Target, a DUF5666 domain-containing protein from a Dehalococcoidia bacterium: MSIVAVALIFGSYCGGDSGETGVSEGVFEGLITSVEVRTLLDLESIEVTDDAGTSLVFHAGGQRFVEFTPSHVREHMLQGLGVIVTYRKLDDGTLYIVTIRDRPR

Starting nanobody, numbered sequentially: QVQLQESGGGLVQPGGSLRLSCAASGSMFQIPDSGWYRQAPGKQREQVATIQLDPTWDYADSVKGRFTISRDNAKNTVYLQMNSLKPEDTAVYYCNALVDPDEDKWRISWGQGTQVTVSS

Structure prediction before any mutation:
């Protein structure tokens, strides 16, 4: 079963005008509830679900995250450890990961 | 989608035993990775025991020799046998299951929890 992510747009409502482009950025935190892996070292995407039950899918976009390898993400899932994702939203609504870090305990 | 339901919690005296069950239902053929976790009031959730597809077991030091995790694939159920219970084992116990139906996609499911209270 796959969970269809509901995209949340930050910044676009607050900014009115960021002055630059149509690209918006945001922050989302929660538990990693689903992962798609591209290679042993590379994520394809992660699904993060916040405390309210809202889920978003964030794509790696071909990036390699040195500290958030697939095995590290798997450990986070099994341990119930939260993450904070900084992302950018493209014009087509796709969410791309800028950073992933541990949520403070 | 996989749904997990814990059962077997309750009130027990120190030195007693309980057996927790984590029954999985839904679109799943086999539970590859699963575990039991617990959370006492005011504390962070902690790992108690895990069982993996390549039958690897791991236990928290505080429960080694007293708790045993096991799996019954025919029933899609993971068990936690808890013996020689102590007051510090009092917590809500949660199970999880990591499902990997095609190796490249992982999904975690958590149960709602079952209360274990060890008290004289």
């Amino acid at each position: 079963m796959s969970i269809v992510a509901v995209a949340l747009i930050f910044g676009s409502y607050c900014g009115g005008d960021s002055g630059e482009t149509g690209v918006s950025e945001g922050v989302f935190e929660g538990l990693i509830t689903s992962v798609e892996v591209r290679t042993l070292l590379d994520l394809e995407s992660i699904e993060v679900t916040d405390d309210a039950g809202t889920s978003l899918v964030f794509h790696a976009g071909g990036q390699r995250f040195v500290e958030f390898t697939p095995s590290h993400v798997r450990e986070h899932m099994l341990q119930g450890l939260g993450v904070i994702v900084t992302y950018r939203k493209l014009d087509d609504g796709t969410l791309y990961i800028v950073t992933i870090r541990d949520r403070p305990r | 989608q996989v749904q997990l339901q814990e059962s077997g919690g309750g009130l027990v005296q120190p030195g007693g035993s309980l057996r927790l069950s984590c029954a999985a239902s839904g679109s799943m053929f086999q539970i590859p990775d699963s575990g039991w976790y617990r959370q006492a009031p005011g504390k962070q959730r902690e790992q108690v025991a895990t069982i993996q597809l390549d039958p690897t077991w791991d236990y928290a030091d505080s429960v080694k020799g007293r708790f045993t995790i096991s799996r019954d694939n025919a029933k899609n159920t993971v068990y936690l046998q808890m013996n020689s219970l102590k007051p510090e084992d009092t917590a809500v116990y949660y199970c999880n299951a990591l499902v990997d139906p095609d190796e490249d996609k992982w999904r975690i499911s958590w149960g709602q929890g079952t209360q274990v209270t060890v008290s004289s």

All structures and binding outcomes here are computed predictions, not measurements.

## Round 1

Problem: What's D104L/R107L/I108A likely to do to the starting design's binding?

Solution: Likely diminish it. In the binder's CDR3, Leu107 packs on target Ser34 but cannot keep Arg107's salt bridge to target Glu47. Ala108 loses the reach that Ile108 has to the target's helical Met77 and Leu78. These losses probably outweigh new contacts such as Leu104 against target Val37. The starting design remains the running best.

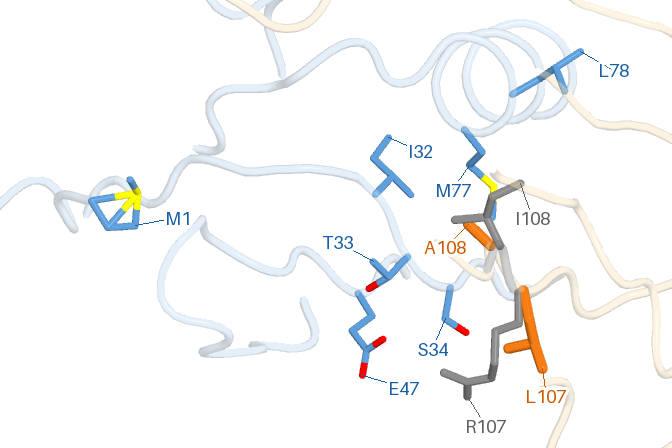
I108A and R107L near target Glu47, Met77 and Leu78, with old side chains gray, new ones orange and target residues blue. Throughout, dashed lines are the polar contacts of just the one model drawn; the text counts only contacts that most of the models share.

## Round 2

Problem: Does I108Y leave binding unchanged?

Solution: No, predicted binding drops sharply, and no reliable complex emerges. Binder Ile108 hydrogen-bonds backbone to backbone with target Thr33 while its side chain touches Thr33, Met77 and Leu78. A tyrosine ring is probably too bulky for this spot between strand and helix.

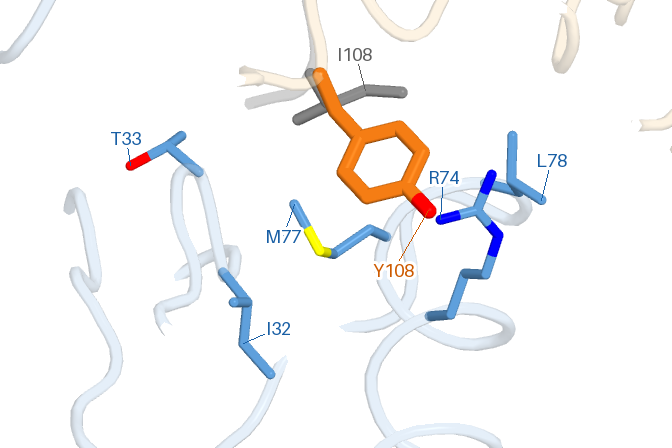
I108Y laid onto the earlier pose, near target Thr33, Met77 and Leu78.

## Round 3

Problem: If we make L98S/W106D/R107N, do we lose affinity?

Solution: Yes, predicted affinity falls steeply, with no dependable pose. Binder Leu98 and Trp106 both cover target Arg74 and Met77, and binder Arg107 pairs with target Glu47. Short polar replacements probably strip away too much of this at once.

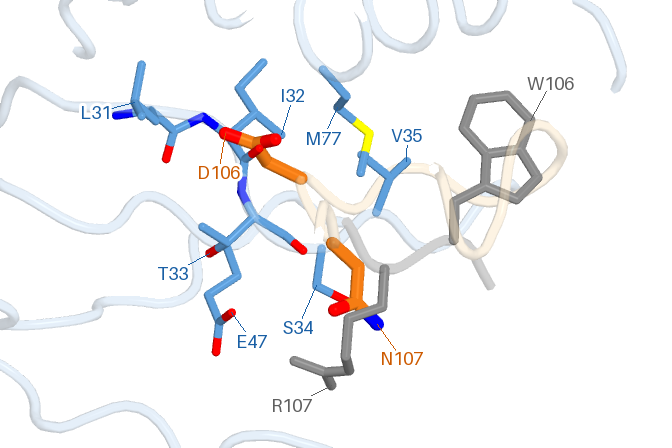
W106D and R107N laid onto the earlier pose, near target Val35, Glu47 and Met77.

## Round 4

Problem: State whether D33M/N96D/D104M is favourable or unfavourable for binding.

Solution: Strongly unfavourable in the prediction, which finds no convincing placement. Methionine cannot keep the salt bridge from Asp33, in CDR1, to target Arg74. Binder Asn96 hydrogen-bonds to the backbone of target Leu78, and aspartate would be unable to donate such a bond. Either loss could contribute.

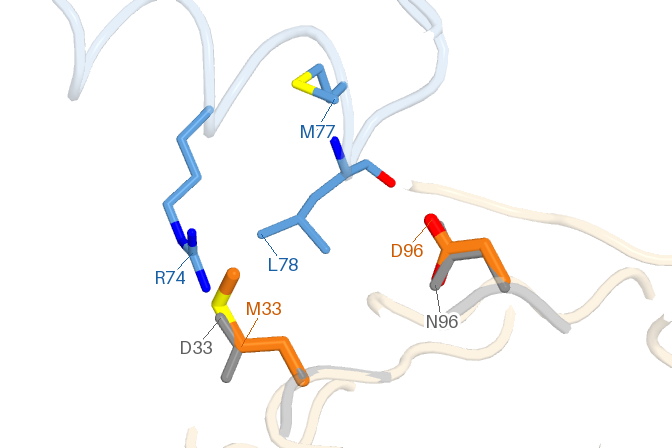
D33M and N96D laid onto the earlier pose, near target Arg74, Met77 and Leu78.

## Round 5

Problem: What's L98T/R107Y/I108N likely to do to binding?

Solution: Likely weaken it. Binder Thr98 only grazes target Met77 and Leu78, where leucine sits snugly, and Tyr107 gives up the bridge to target Glu47. Binder Asn108 adds a hydrogen bond to the backbone of target Met77 but leaves Leu78. That bond seems poor payment for the lost nonpolar contact.

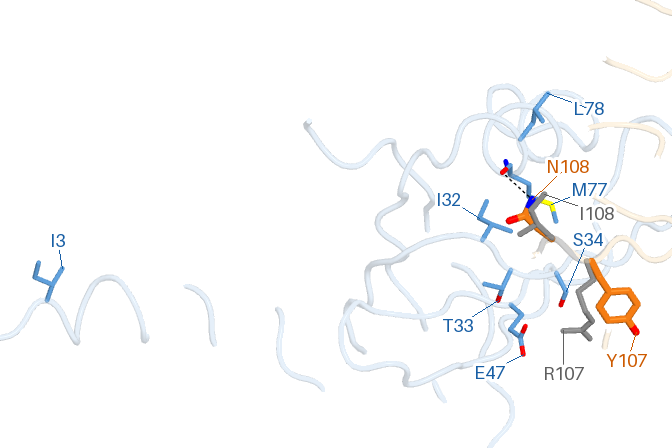
I108N and R107Y near target Ser34, Glu47, Met77 and Leu78.

## Round 6

Problem: Does S27E/N96F/L98F leave binding unchanged?

Solution: No, modelled binding goes down. Binder Phe96 rests against target Leu78 but loses asparagine's hydrogen bond to it. Phe98 touches the same target residues as leucine, so its bulk wins no new partner, and binder Trp106 slips off target Met77. Binder position 27 makes no lasting contact either way.

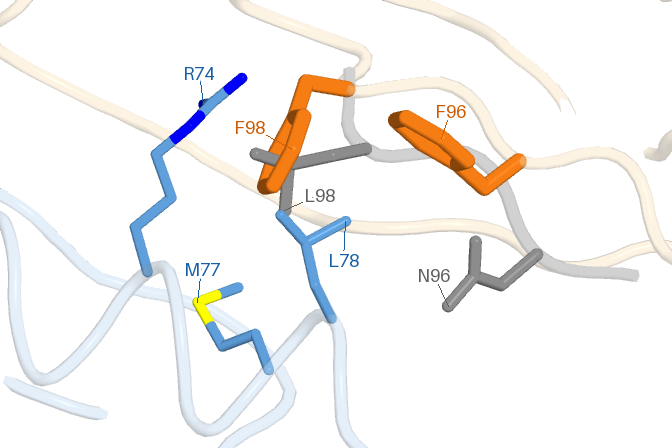
L98F and N96F near target Arg74, Met77 and Leu78.

## Round 7

Problem: If we make D104Y/R107D/I108L, do we lose affinity?

Solution: Yes, computed affinity falls. Binder Tyr104 adds packing on target Val37, but Asp107 trades the salt bridge with target Glu47 for a hydrogen bond to Ser34. Binder Leu108 misses target Leu78, which suggests that side-chain shape matters here as well as greasiness.

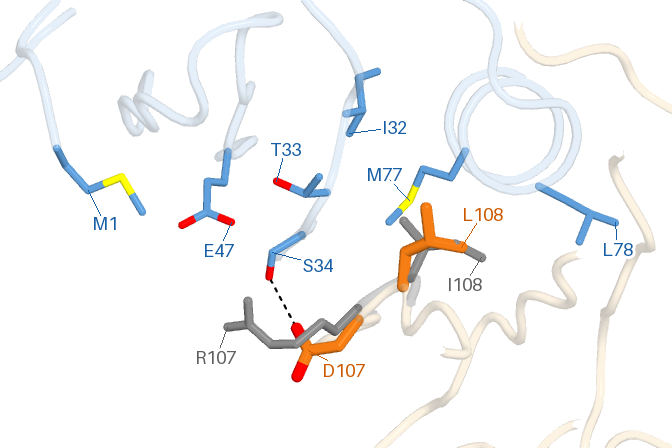
I108L and R107D near target Ser34, Glu47, Met77 and Leu78.

## Round 8

Problem: State whether D54G/D104T/W106E is favourable or unfavourable for binding.

Solution: Favourable, as predicted, and this becomes the running best. Binder Glu106 gives up tryptophan's packing on target Val35, Val37, Pro70 and Met77, but forms a salt bridge with Arg74 and keeps the backbone bonds to Ser34 and Val35. Binder Thr104 retains the backbone bond to target Val37, while Gly54, in CDR2, makes no steady contact. The new charge pair is a plausible cause, though no change is tested alone.

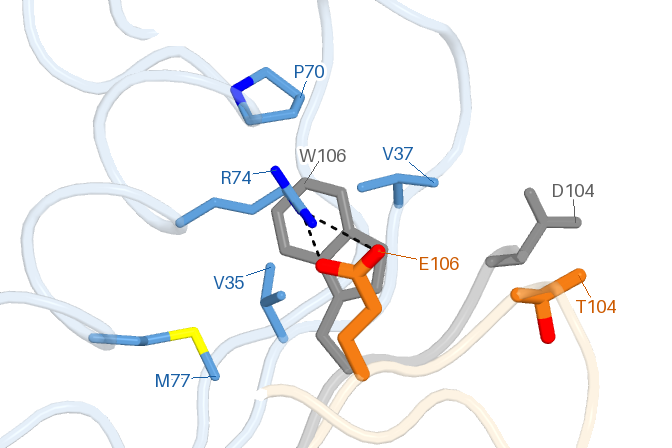
W106E and D104T near target Val35, Val37, Pro70, Arg74 and Met77.

## Round 9

Problem: What's T50G/K105V/R107L likely to do to binding?

Solution: Likely diminish it greatly, as no trustworthy pose appears. In the running best, binder Thr50 brushes target Gln79, Lys105 lies against Glu36 and Arg107 pairs with Glu47. Removing two positive charges beside these target glutamates may explain the drop.

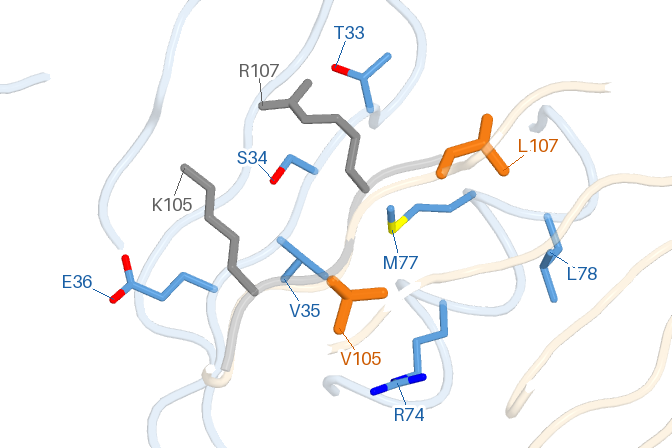
K105V and R107L near target Ser34, Val35 and Glu36.

## Round 10

Problem: Does Q30N/D33I/P55G leave binding unchanged?

Solution: No, predicted binding goes up, giving a new running best. Binder Ile33 drops aspartate's salt bridge to target Arg74 and keeps its contact with Leu78. With binder Glu106 already pairing with that arginine, a nonpolar neighbour for the leucine may be more useful. Binder positions 30 and 55 stay clear of the target but could affect loop shape, so the credit is uncertain.

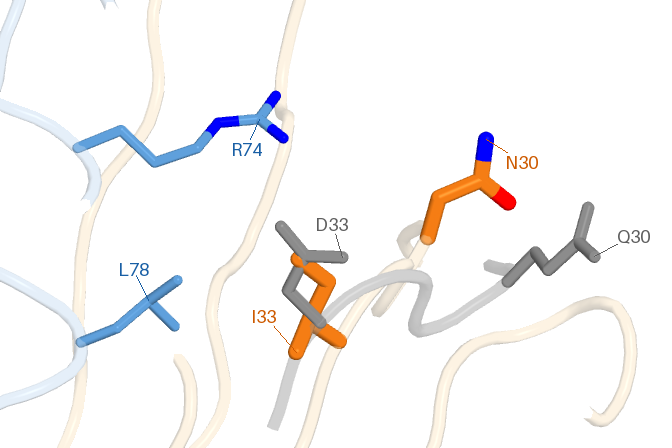
D33I and Q30N with target Arg74 and Leu78.

## Round 11

Problem: If we make N96Q/T104V/R107L, do we lose affinity?

Solution: Yes, a large loss is predicted, and the binder finds no reliable position. The longer Gln96 may misplace the amide that bonds to the backbone of target Leu78, and Leu107 cannot pair with target Glu47. Valine could in principle keep binder position 104's backbone bond, making it a weaker suspect.

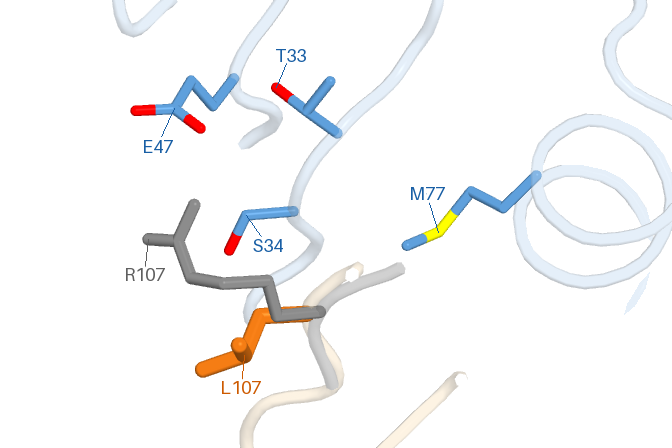
R107L near target Thr33, Ser34 and Glu47.

## Round 12

Problem: State whether I33W/R107I/I108P is favourable or unfavourable for binding.

Solution: Very unfavourable in the model, with no credible complex. Proline lacks a backbone NH, so binder Pro108 may disrupt the pairing with target Thr33. Ile107 also forfeits the charge that attracts target Glu47, and Trp33 may crowd target Leu78.

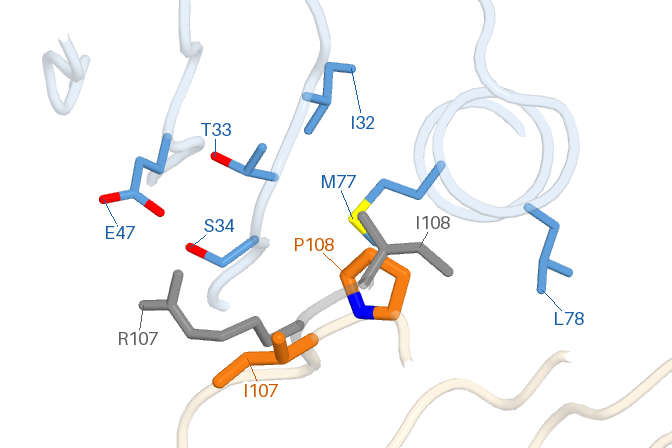
I108P and R107I near target Thr33, Ser34, Glu47 and Leu78.

## Round 13

Problem: What's I33H/E106Q/R107K likely to do to binding?

Solution: Likely weaken it a great deal. Binder His33 still touches target Leu78, and Lys107 preserves the bridge to target Glu47. Binder Gln106 keeps its backbone bonds but loses the salt bridge to target Arg74. As the clearest loss, this points to the value of a negative charge there without proving it.

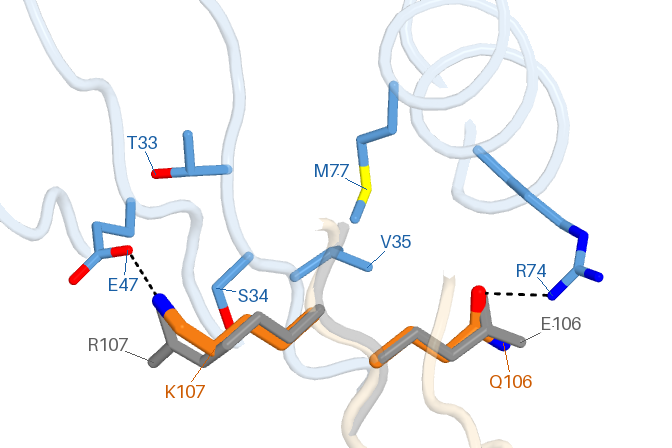
E106Q and R107K near target Ser34, Val35, Glu47 and Arg74.

## Round 14

Problem: Does P32L leave binding unchanged?

Solution: No, computed binding improves, and the change joins the running best. Pro32 in CDR1 has no steady target contact, whereas leucine just reaches target Arg74. Framework Trp110 also gains contact with target Gly80. These small additions hardly explain the gain, and removing proline may let the loop settle better.

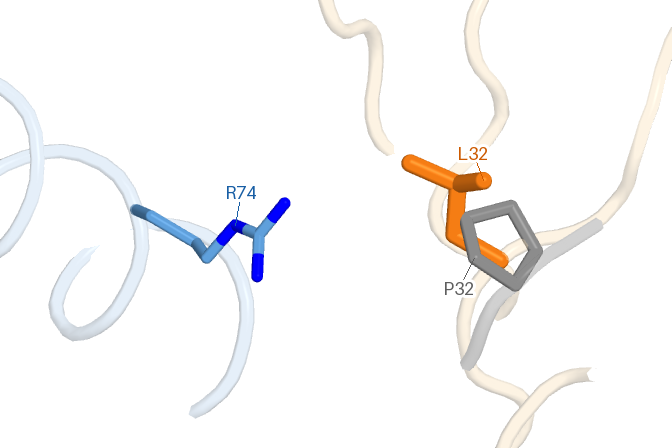
P32L beside target Arg74.

## Round 15

Problem: If we make I33L/L98I/E106V, do we lose affinity?

Solution: Yes, predicted affinity plunges, and no dependable pose remains. Binder Val106 cannot form a salt bridge with target Arg74. The swaps at binder positions 33 and 98 look mild, but both reshape side chains that lie against target Leu78 and may add to the loss.

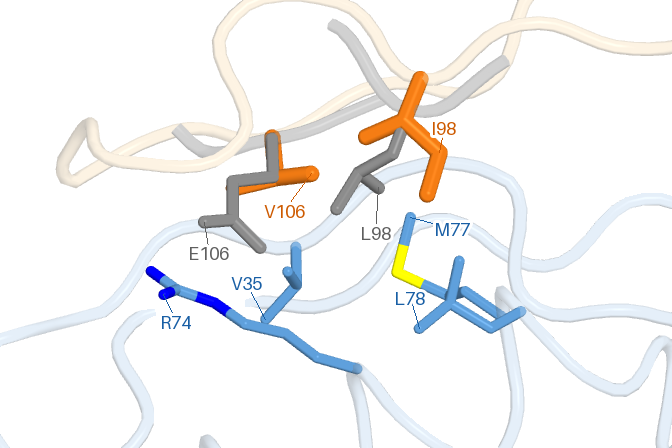
E106V and L98I near target Val35, Arg74, Met77 and Leu78.

## Round 16

Problem: State whether I33Y/E106W/I108R is favourable or unfavourable for binding.

Solution: Strongly unfavourable by prediction, again without a convincing complex. Tryptophan fits binder position 106 in the starting design, but now neither 33 nor 106 offers target Arg74 a negative partner. Binder Arg108 also brings a long, charged side chain to the nonpolar patch of target Met77 and Leu78.

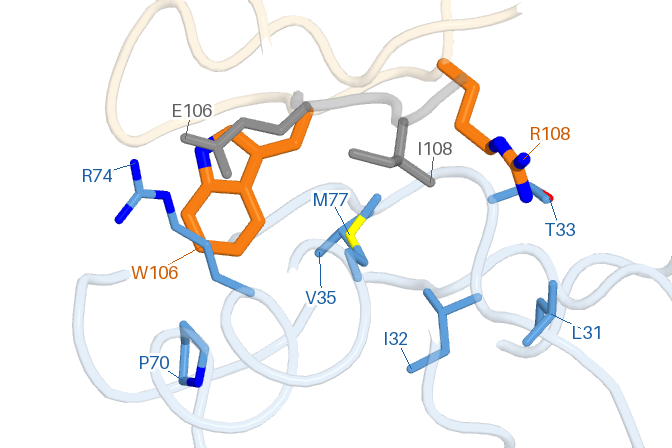
E106W and I108R near target Thr33, Val35, Arg74 and Met77.

## What the target wants

The best design comes from round 14 and carries Q30N/P32L/D33I/D54G/P55G/D104T/W106E. It is predicted to bind far better than the start, with a confidently modelled interface.

Final sequence: QVQLQESGGGLVQPGGSLRLSCAASGSMFNILISGWYRQAPGKQREQVATIQLGGTWDYADSVKGRFTISRDNAKNTVYLQMNSLKPEDTAVYYCNALVDPDETKERISWGQGTQVTVSS

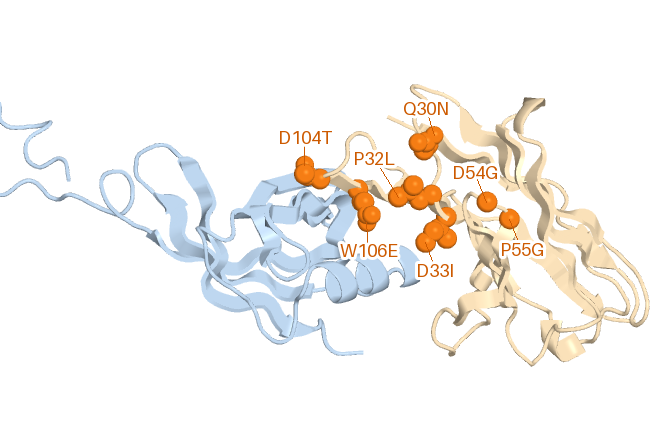
The final complex, with the target pale blue, the binder pale orange and side chains that differ from the start as orange spheres.

The predictions favour a CDR3 that runs along the target strand from Thr33 to Val37, with backbone hydrogen bonds from binder positions 104, 106 and 108. At 106 they favour glutamate, which also pairs with target Arg74. Leucine at binder position 32 is preferred to proline beside that arginine.

On the target helix, Leu78 is the hub. The models favour medium-sized nonpolar side chains around it, namely binder Ile33, Leu98 and Ile108. Binder Asn96 and framework Tyr37 hydrogen-bond to its backbone, while framework Gln47 and Trp110 engage target Gln79.

Binder Lys105, against target Glu36, and Arg107 look worth keeping. Every design that replaces Arg107 fares worse, although it never changes alone and its bridge to target Glu47 is not among the final contacts.

The predictions argue most directly against tyrosine at binder position 108. With less certainty, because the changes come in groups, they also discourage other replacements at 108, altering Asn96 or Leu98, and leaving target Arg74 without an acidic partner.